Minibinder design against an archaeal SpoU-type methyltransferase

The target is an archaeal protein containing a SpoU-type tRNA/rRNA methyltransferase domain. The site lies mainly on its C-terminal helices and neighbouring loops, with a smaller patch earlier in the chain. All structures and binding effects here come from computation, not measurement.

Target sequence: MYRCWFQQENEELDRWIHYSICSEASRLEANPVGNRLDISLPEYPLEIVFVLVKPAFSGNIGAVCRGMLNFGFDKLRIIGHDGEWDEETRKRAKHAQSVLDNAELFDDWESCMNDVSMVIGTSGKRELGTKIQFRHFLTPNELIDNFEGLNGRVAIVFGPEGMGLLQDELRQCDLLLTIPSWEGYPILNLSHAVTVVAYSMHTKITEMEEEKPMMNADQRRTMRDVAARIAQSLPLHESKKRGAEEQLIRTLMRSGPDEFEAHRLLGILTDAANALEIVQRNDN

Starting binder: GKEEKIEKLEKKAKEFMKEKGFKNPNIGLIIIIILIIVRQAAGKEIKDKFKKKANDKFKDDFDFDFSDFFKDGLKDDDVDDLYDDLFGDDDDS

The two are predicted to dock like this:
Amino acid sequence: MYRCWFQQENEELDRWIHYSICSEASRLEANPVGNRLDISLPEYPLEIVFVLVKPAFSGNIGAVCRGMLNFGFDKLRIIGHDGEWDEETRKRAKHAQSVLDNAELFDDWESCMNDVSMVIGTSGKRELGTKIQFRHFLTPNELIDNFEGLNGRVAIVFGPEGMGLLQDELRQCDLLLTIPSWEGYPILNLSHAVTVVAYSMHTKITEMEEEKPMMNADQRRTMRDVAARIAQSLPLHESKKRGAEEQLIRTLMRSGPDEFEAHRLLGILTDAANALEIVQRNDN
Amino acid sequence: GKEEKIEKLEKKAKEFMKEKGFKNPNIGLIIIIILIIVRQAAGKEIKDKFKKKANDKFKDDFDFDFSDFFKDGLKDDDVDDLYDDLFGDDDDS
């Protein structure tokens, strides 16, 4: 009886000490594991827009939003989705609900890409295709180096689970991106692929010091158009002209021109296209 | 082979542009590639006219002369090989 009362008091004191210690730790740590702090998103020189094409599983969209926001990105575009988010998608987004709510929805590629300076398609290393299409892929680090010292809007585009981006979609991209993974298990889940890219962009963008405008969206479209004119005028078999166009576009876009450089390059490219087209007509 | 020739051209172009004080040496490489395209598709005479016009425009905008690079860096015989390296089917499949 005497020992039982003494033990009971000690157990209650231990509980109070534990509660006091836990309460003190909670006050010193503003719940950093579970909660998003109420601070402004970073203002990076590059505005990265993540684009999902016909995502097959709504839950992955929620995980994508979470992965994006972990690295300070909140600009999501989706092609071919009605924007009706089910409970599972919302649950998986966690504290990134605003990314879902503010996501821009598009019916087609052209409207989605209308206002961007660069369109970057993602592809697996093991996708089959023409040699030209897969000749040169950028890693995330190489991609950031391509835009060093520039500002502008860049779209990074991810295809649906399983299939990825289609050949016609890859052709509409300006540059191609691959994530170097282990060859024994190379295919990443969609949300993991987005998160790896977001991490890579975040680490490099925070170190950028000097900013010049990228080519604008009209210059991007004109550069692609003049490249097509040049490729059509080359003395190549018709079956090779599409590949030549794609290679020329990849080469031009990989040069990373600013707005002034792009303006001057377009002048030179237009003069070349005009000269080649005249020669083609006169050979008739 | 072909990849080694492209790397040598890229290195020479970047060194030349850096020596002339350009921040973005890739622009010089692009202009060289455009000149190769015109040479191969339209012939030497049209390439020489285009080269003069392009060089004059480039000098006004960037304050240097591309002619020195071609005099020291590329021979006409190498242009055909570089065109094939840039636009040829590397795997021949």

The binder has 93 residues, so any residue numbered higher belongs to the target. Each variant is built on and compared with the reference, the best design so far.

Variant 1. I27K changes an isoleucine in binder helix 2 that rests against the target's P257, E261 and L265. For binding to the target, the edit is predicted to be strongly detrimental. No reliable bound arrangement emerges. In this setting, lysine probably gives up nonpolar contact without settling where its charge can be satisfied.

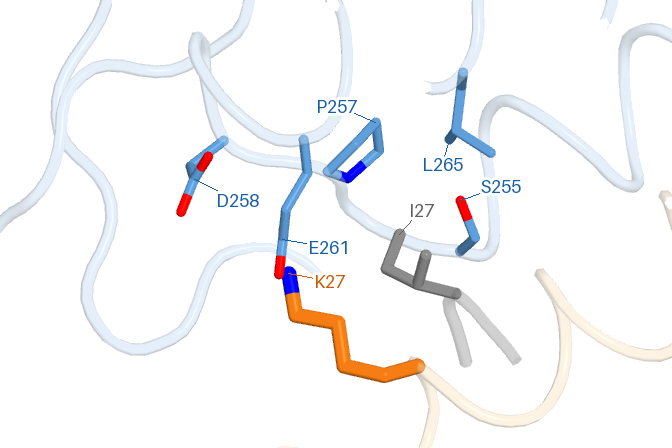
I27K laid onto the earlier design's pose near S255, P257, D258, E261 and L265, with the old side chain gray, the new one orange and target residues blue. Dashes in these pictures mark polar contacts in a single prediction; only those that persist from model to model count as bonds in the text.

Variant 2. A42V+I46K alters two peripheral positions: A42 in helix 2 grazes L276 and V279, and I46 in helix 3 grazes A275 and V279. The computed binding call is a loss. The complex is too uncertain to read contacts from. Extra bulk or a charge beside this nonpolar patch could be responsible, but the edits are not separated.

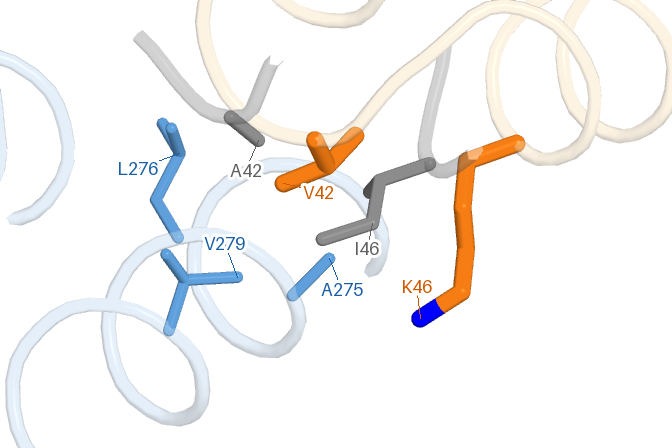
A42V+I46K beside target A275, L276 and V279.

Variant 3. A41L+F87K replaces A41 in helix 2, which lies against P235, and F87 in helix 5, which lies against A244. We'd expect binding to be much weaker than the reference's. The model cannot place the binder with confidence. Trading an aromatic ring for a charge at a nonpolar contact is a plausible cause, though leucine may also contribute.

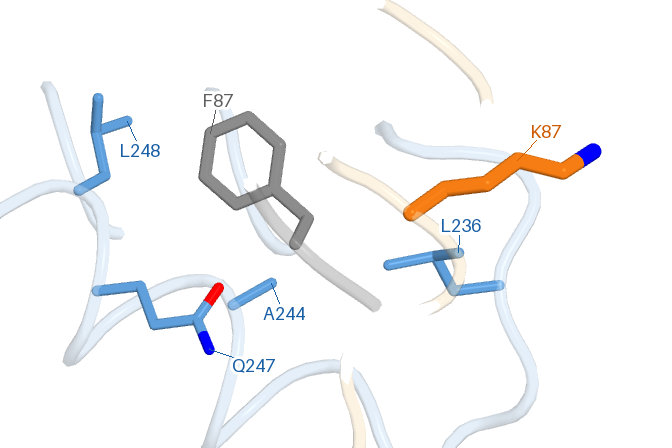
F87K with target L236, A244, Q247 and L248.

Variant 4. K23A removes a loop lysine that forms a salt bridge with E210 but also sits near the like-charged K212. For predicted binding, the edit is neutral, and the reference stays. A23 makes no lasting contact, while binder F58 picks up I268. The lost attraction and the relieved repulsion may roughly cancel.

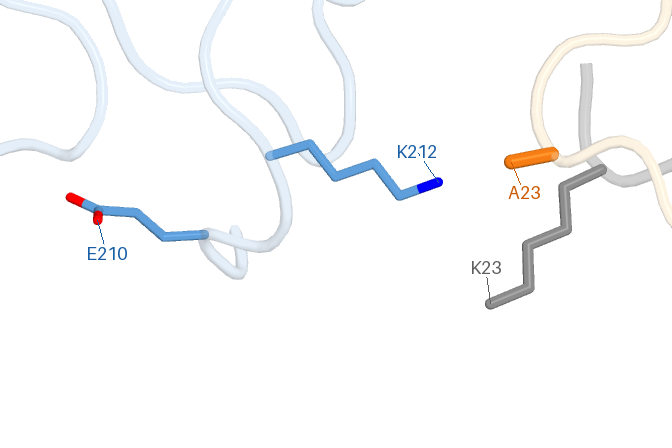
K23A near target E210 and K212.

Variant 5. F50I changes a helix 3 phenylalanine that sits against D271 and A272. The computed binding call is a gain, and this becomes the reference. I50 keeps only the D271 contact. Binder A54 and F58 now meet I268, while I34 leaves it. The smaller side chain may let helix 3 seat more closely along the target helix.

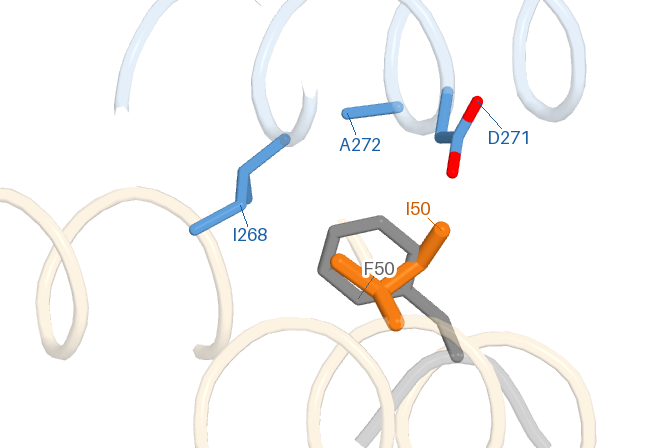
F50I with target I268, D271 and A272.

Variant 6. I27K is applied to the reference carrying I50, where I27 contacts P257 and E261. We'd expect much weaker binding than the reference's. Again no dependable placement appears, suggesting that the change at position 50 is not enough to accommodate this lysine.

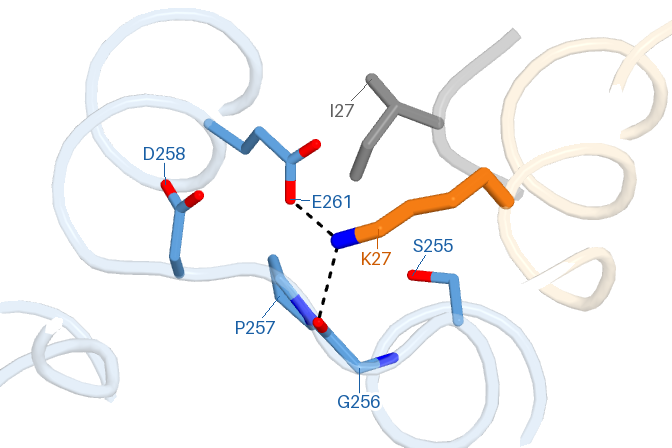
I27K near target S255, G256, P257, D258 and E261.

Variant 7. K53Y+D85W introduces two aromatics. K53 in helix 3 leans on D271 and forms a salt bridge with it, and D85 in helix 5 only brushes R135. For binding, the pair is predicted to be strongly detrimental, and the bound geometry is unresolved. Tyrosine cannot keep the ion pair, and tryptophan puts bulk in place of an acid near arginine. Either could matter.

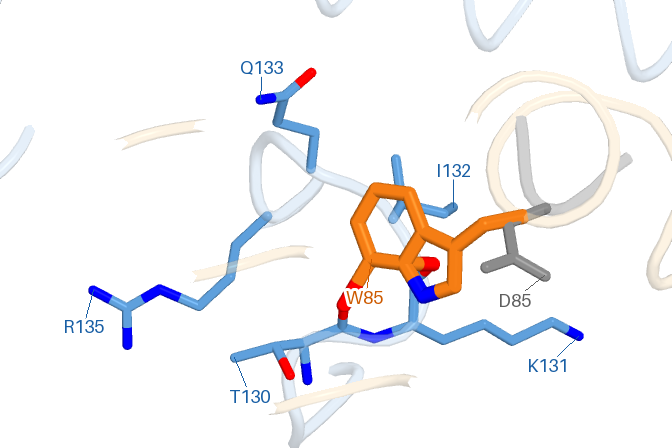
D85W with target T130, K131, I132, Q133 and R135.

Variant 8. Y83R replaces a helix 5 tyrosine in marginal contact with L234 and P235. The computed binding call is no change, so the edit is dropped. R83 finds no stable partner, and binder I27 loses its E261 contact. The tyrosine apparently contributes little to the interface.

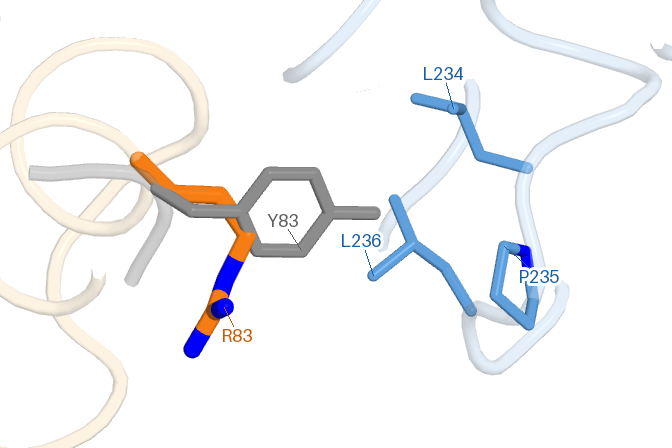
Y83R near target L234, P235 and L236.

Variant 9. E10D+I31K shortens E10 in helix 1, which has no persistent target contact, and puts a charge on I31 in helix 2, which lightly touches L265 and I268. We'd expect binding to be far weaker than the reference's. No trustworthy complex results. Lysine facing these hydrophobic residues is the likelier problem, although aspartate is also a poorer helix former than glutamate.

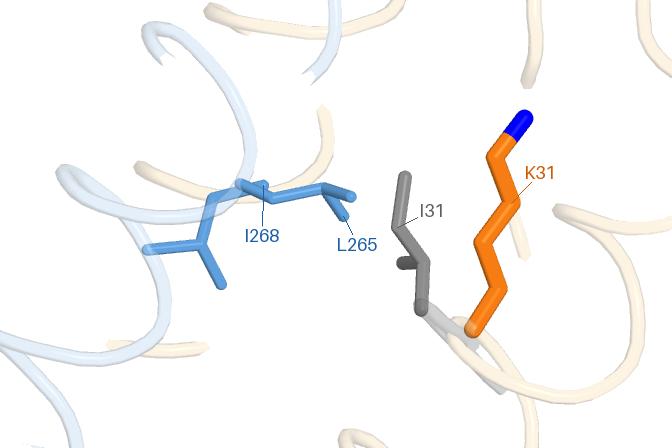
I31K facing target L265 and I268.

Variant 10. I6V+L29F edits helices 1 and 2, at positions where neither residue is in regular contact with the target. For predicted binding, the pair is beneficial, and both edits enter the reference. V6 now lies against R135 and binder K57 reaches I268, while F29 stays out of steady contact. A shift in the binder's own packing is possible, but neither edit can be credited alone.

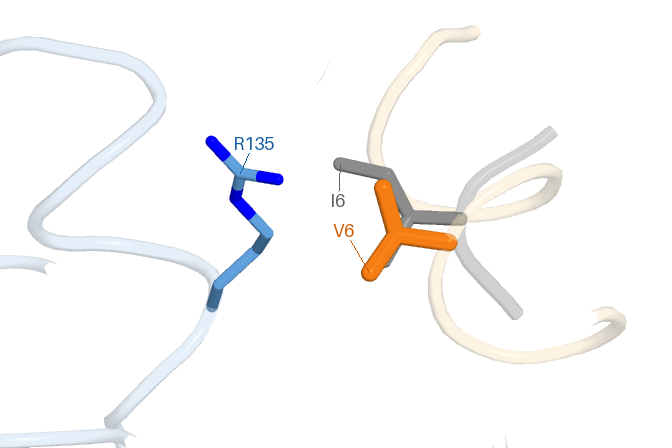
I6V beside target R135.

Variant 11. I30A trims a helix 2 isoleucine nestled among T251, L252, S255 and L265. The computed binding call is a gain, and A30 is carried forward. Alanine only skims T251, L252 and S255, but binder F29 now meets T251 and I31 meets L265. Elsewhere the N24–E261 hydrogen bond and the K57–I268 and D89–K240 contacts disappear, and binder K14 approaches the like-charged R254. Isoleucine may have been propping helix 2 away from the target, so that less bulk lets its neighbours engage.

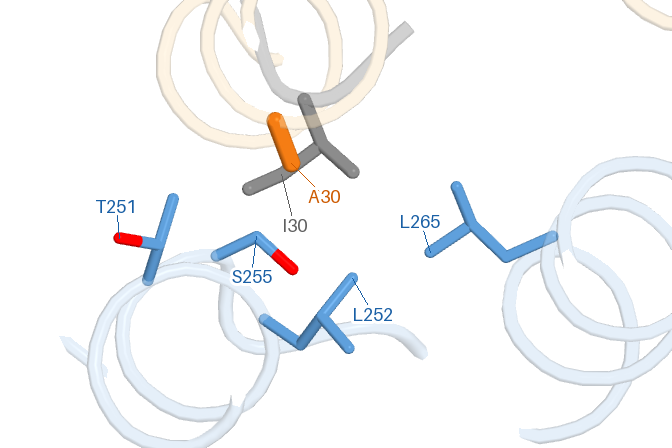
I30A with target T251, L252, S255 and L265.

Variant 12. I34V+A41L shrinks I34, which contacts I268 and L269, and enlarges A41, which contacts P235. We'd expect binding on par with the reference's, and neither edit is kept. V34 retains only L269, whereas L41 reaches L234, P235 and L276. Binder I37 gains I230, F87 gains L234, I50 moves from D271 to A272, and I27 loses L265. Gains and losses may offset each other. Leucine at 41 is tolerated here, which casts more suspicion on F87K in variant 3, though the backgrounds differ.

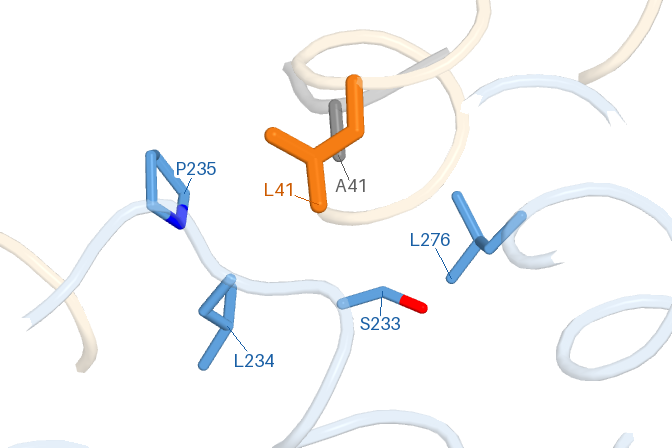
A41L with target S233, L234, P235 and L276.

Variant 13. K57A truncates a helix 3 lysine that rests on R264 and hydrogen-bonds to it through the binder backbone. For binding, the edit is predicted to be neutral, and the reference is unchanged. A57 preserves both interactions, while binder K53 gains G267 and V38 loses A272. The long charged side chain seems dispensable at this stage.

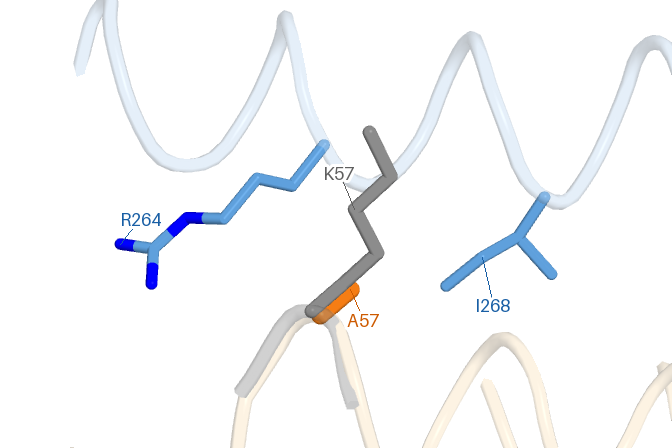
K57A near target R264 and I268.

Variant 14. K53H replaces a lysine that lies against D271, forms a salt bridge with it and hydrogen-bonds to the G267 backbone. The computed binding call is no change, so K53 stays. H53 hydrogen-bonds to D271 and contacts G267 and I268. Binder E3 gains R135, and I27 loses L265. A hydrogen bond plus ring contact apparently substitutes for the ion pair, so loss of charge alone may not explain variant 7.

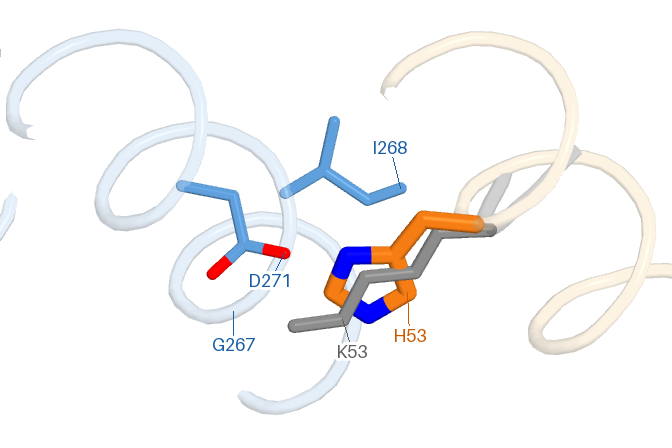
K53H with target G267, I268 and D271.

Variant 15. I27K+K57A changes I27, now against S255, P257, E261 and L265, together with K57, still at R264. We'd expect binding to be stronger than the reference's, and both edits are kept. K27 forms a salt bridge with E261 and hydrogen-bonds to the backbones of S255 and G256, while A57 keeps the R264 interactions. Binder A30 settles against L252, I50 reaches A272, N26 shifts from S255 to R254, and K14 moves away from R254. N24 loses its hydrogen bond to S255.

Since K57A alone is neutral on this reference, K27 is implicated, although it may depend on A57. The contrast with variants 1 and 6 suggests that context matters. A30, about one helical turn away, may let lysine reach its polar partners, but V6 and F29 are also new since then.

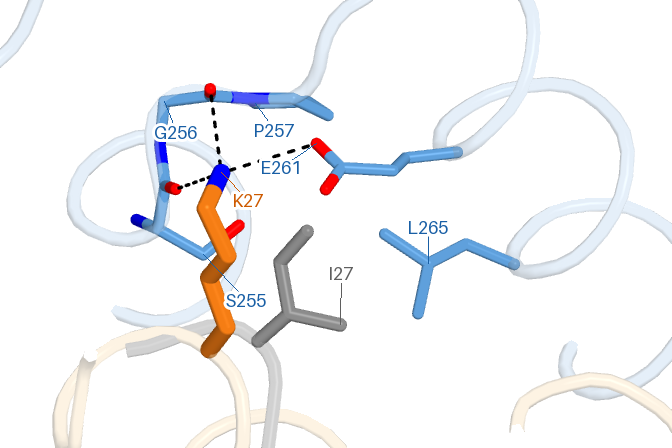
I27K with target S255, G256, P257, E261 and L265.

Variant 15 is the best design overall, carrying I6V+I27K+L29F+I30A+F50I+K57A. It is predicted to bind far better than the start, with a confidently modelled interface.

Final binder: GKEEKVEKLEKKAKEFMKEKGFKNPNKGFAIIIILIIVRQAAGKEIKDKIKKKANDAFKDDFDFDFSDFFKDGLKDDDVDDLYDDLFGDDDDS

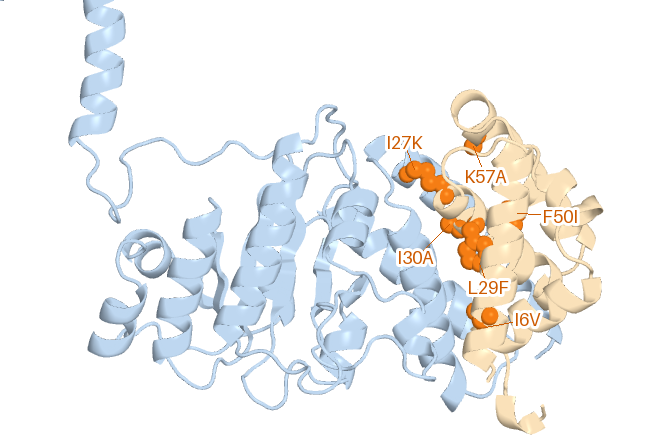
The final complex, with the target pale blue, the binder pale orange and side chains that differ from the start as orange spheres.

For this target, the predictions favor a closely fitted nonpolar centre with polar partners around it. On binder helix 2, F29 and I33 cover T251, I34 meets L252, I268 and L269, I37 meets L248, and V38 meets A272. On helix 3, A54 and F58 cover I268, with F58 extending to L265. Larger is not always better: alanine is preferred to isoleucine at 30, and isoleucine to phenylalanine at 50.

Around that centre, the modelled salt bridges pair binder E10 with R135, K27 with E261, K53 with D271, D61 with R264 and D90 with K240. Histidine also serves at 53, alanine suffices at 57, and positions 23 and 83 tolerate the substitutions tried. Lysine at 27 is favored only alongside the later edits, and is strongly disfavored in both earlier backgrounds. The predictions also argue against lysine at the hydrophobic positions 31, 46 and 87, and against aromatic bulk at 53 and 85 together, though each of these warnings rests on a double edit.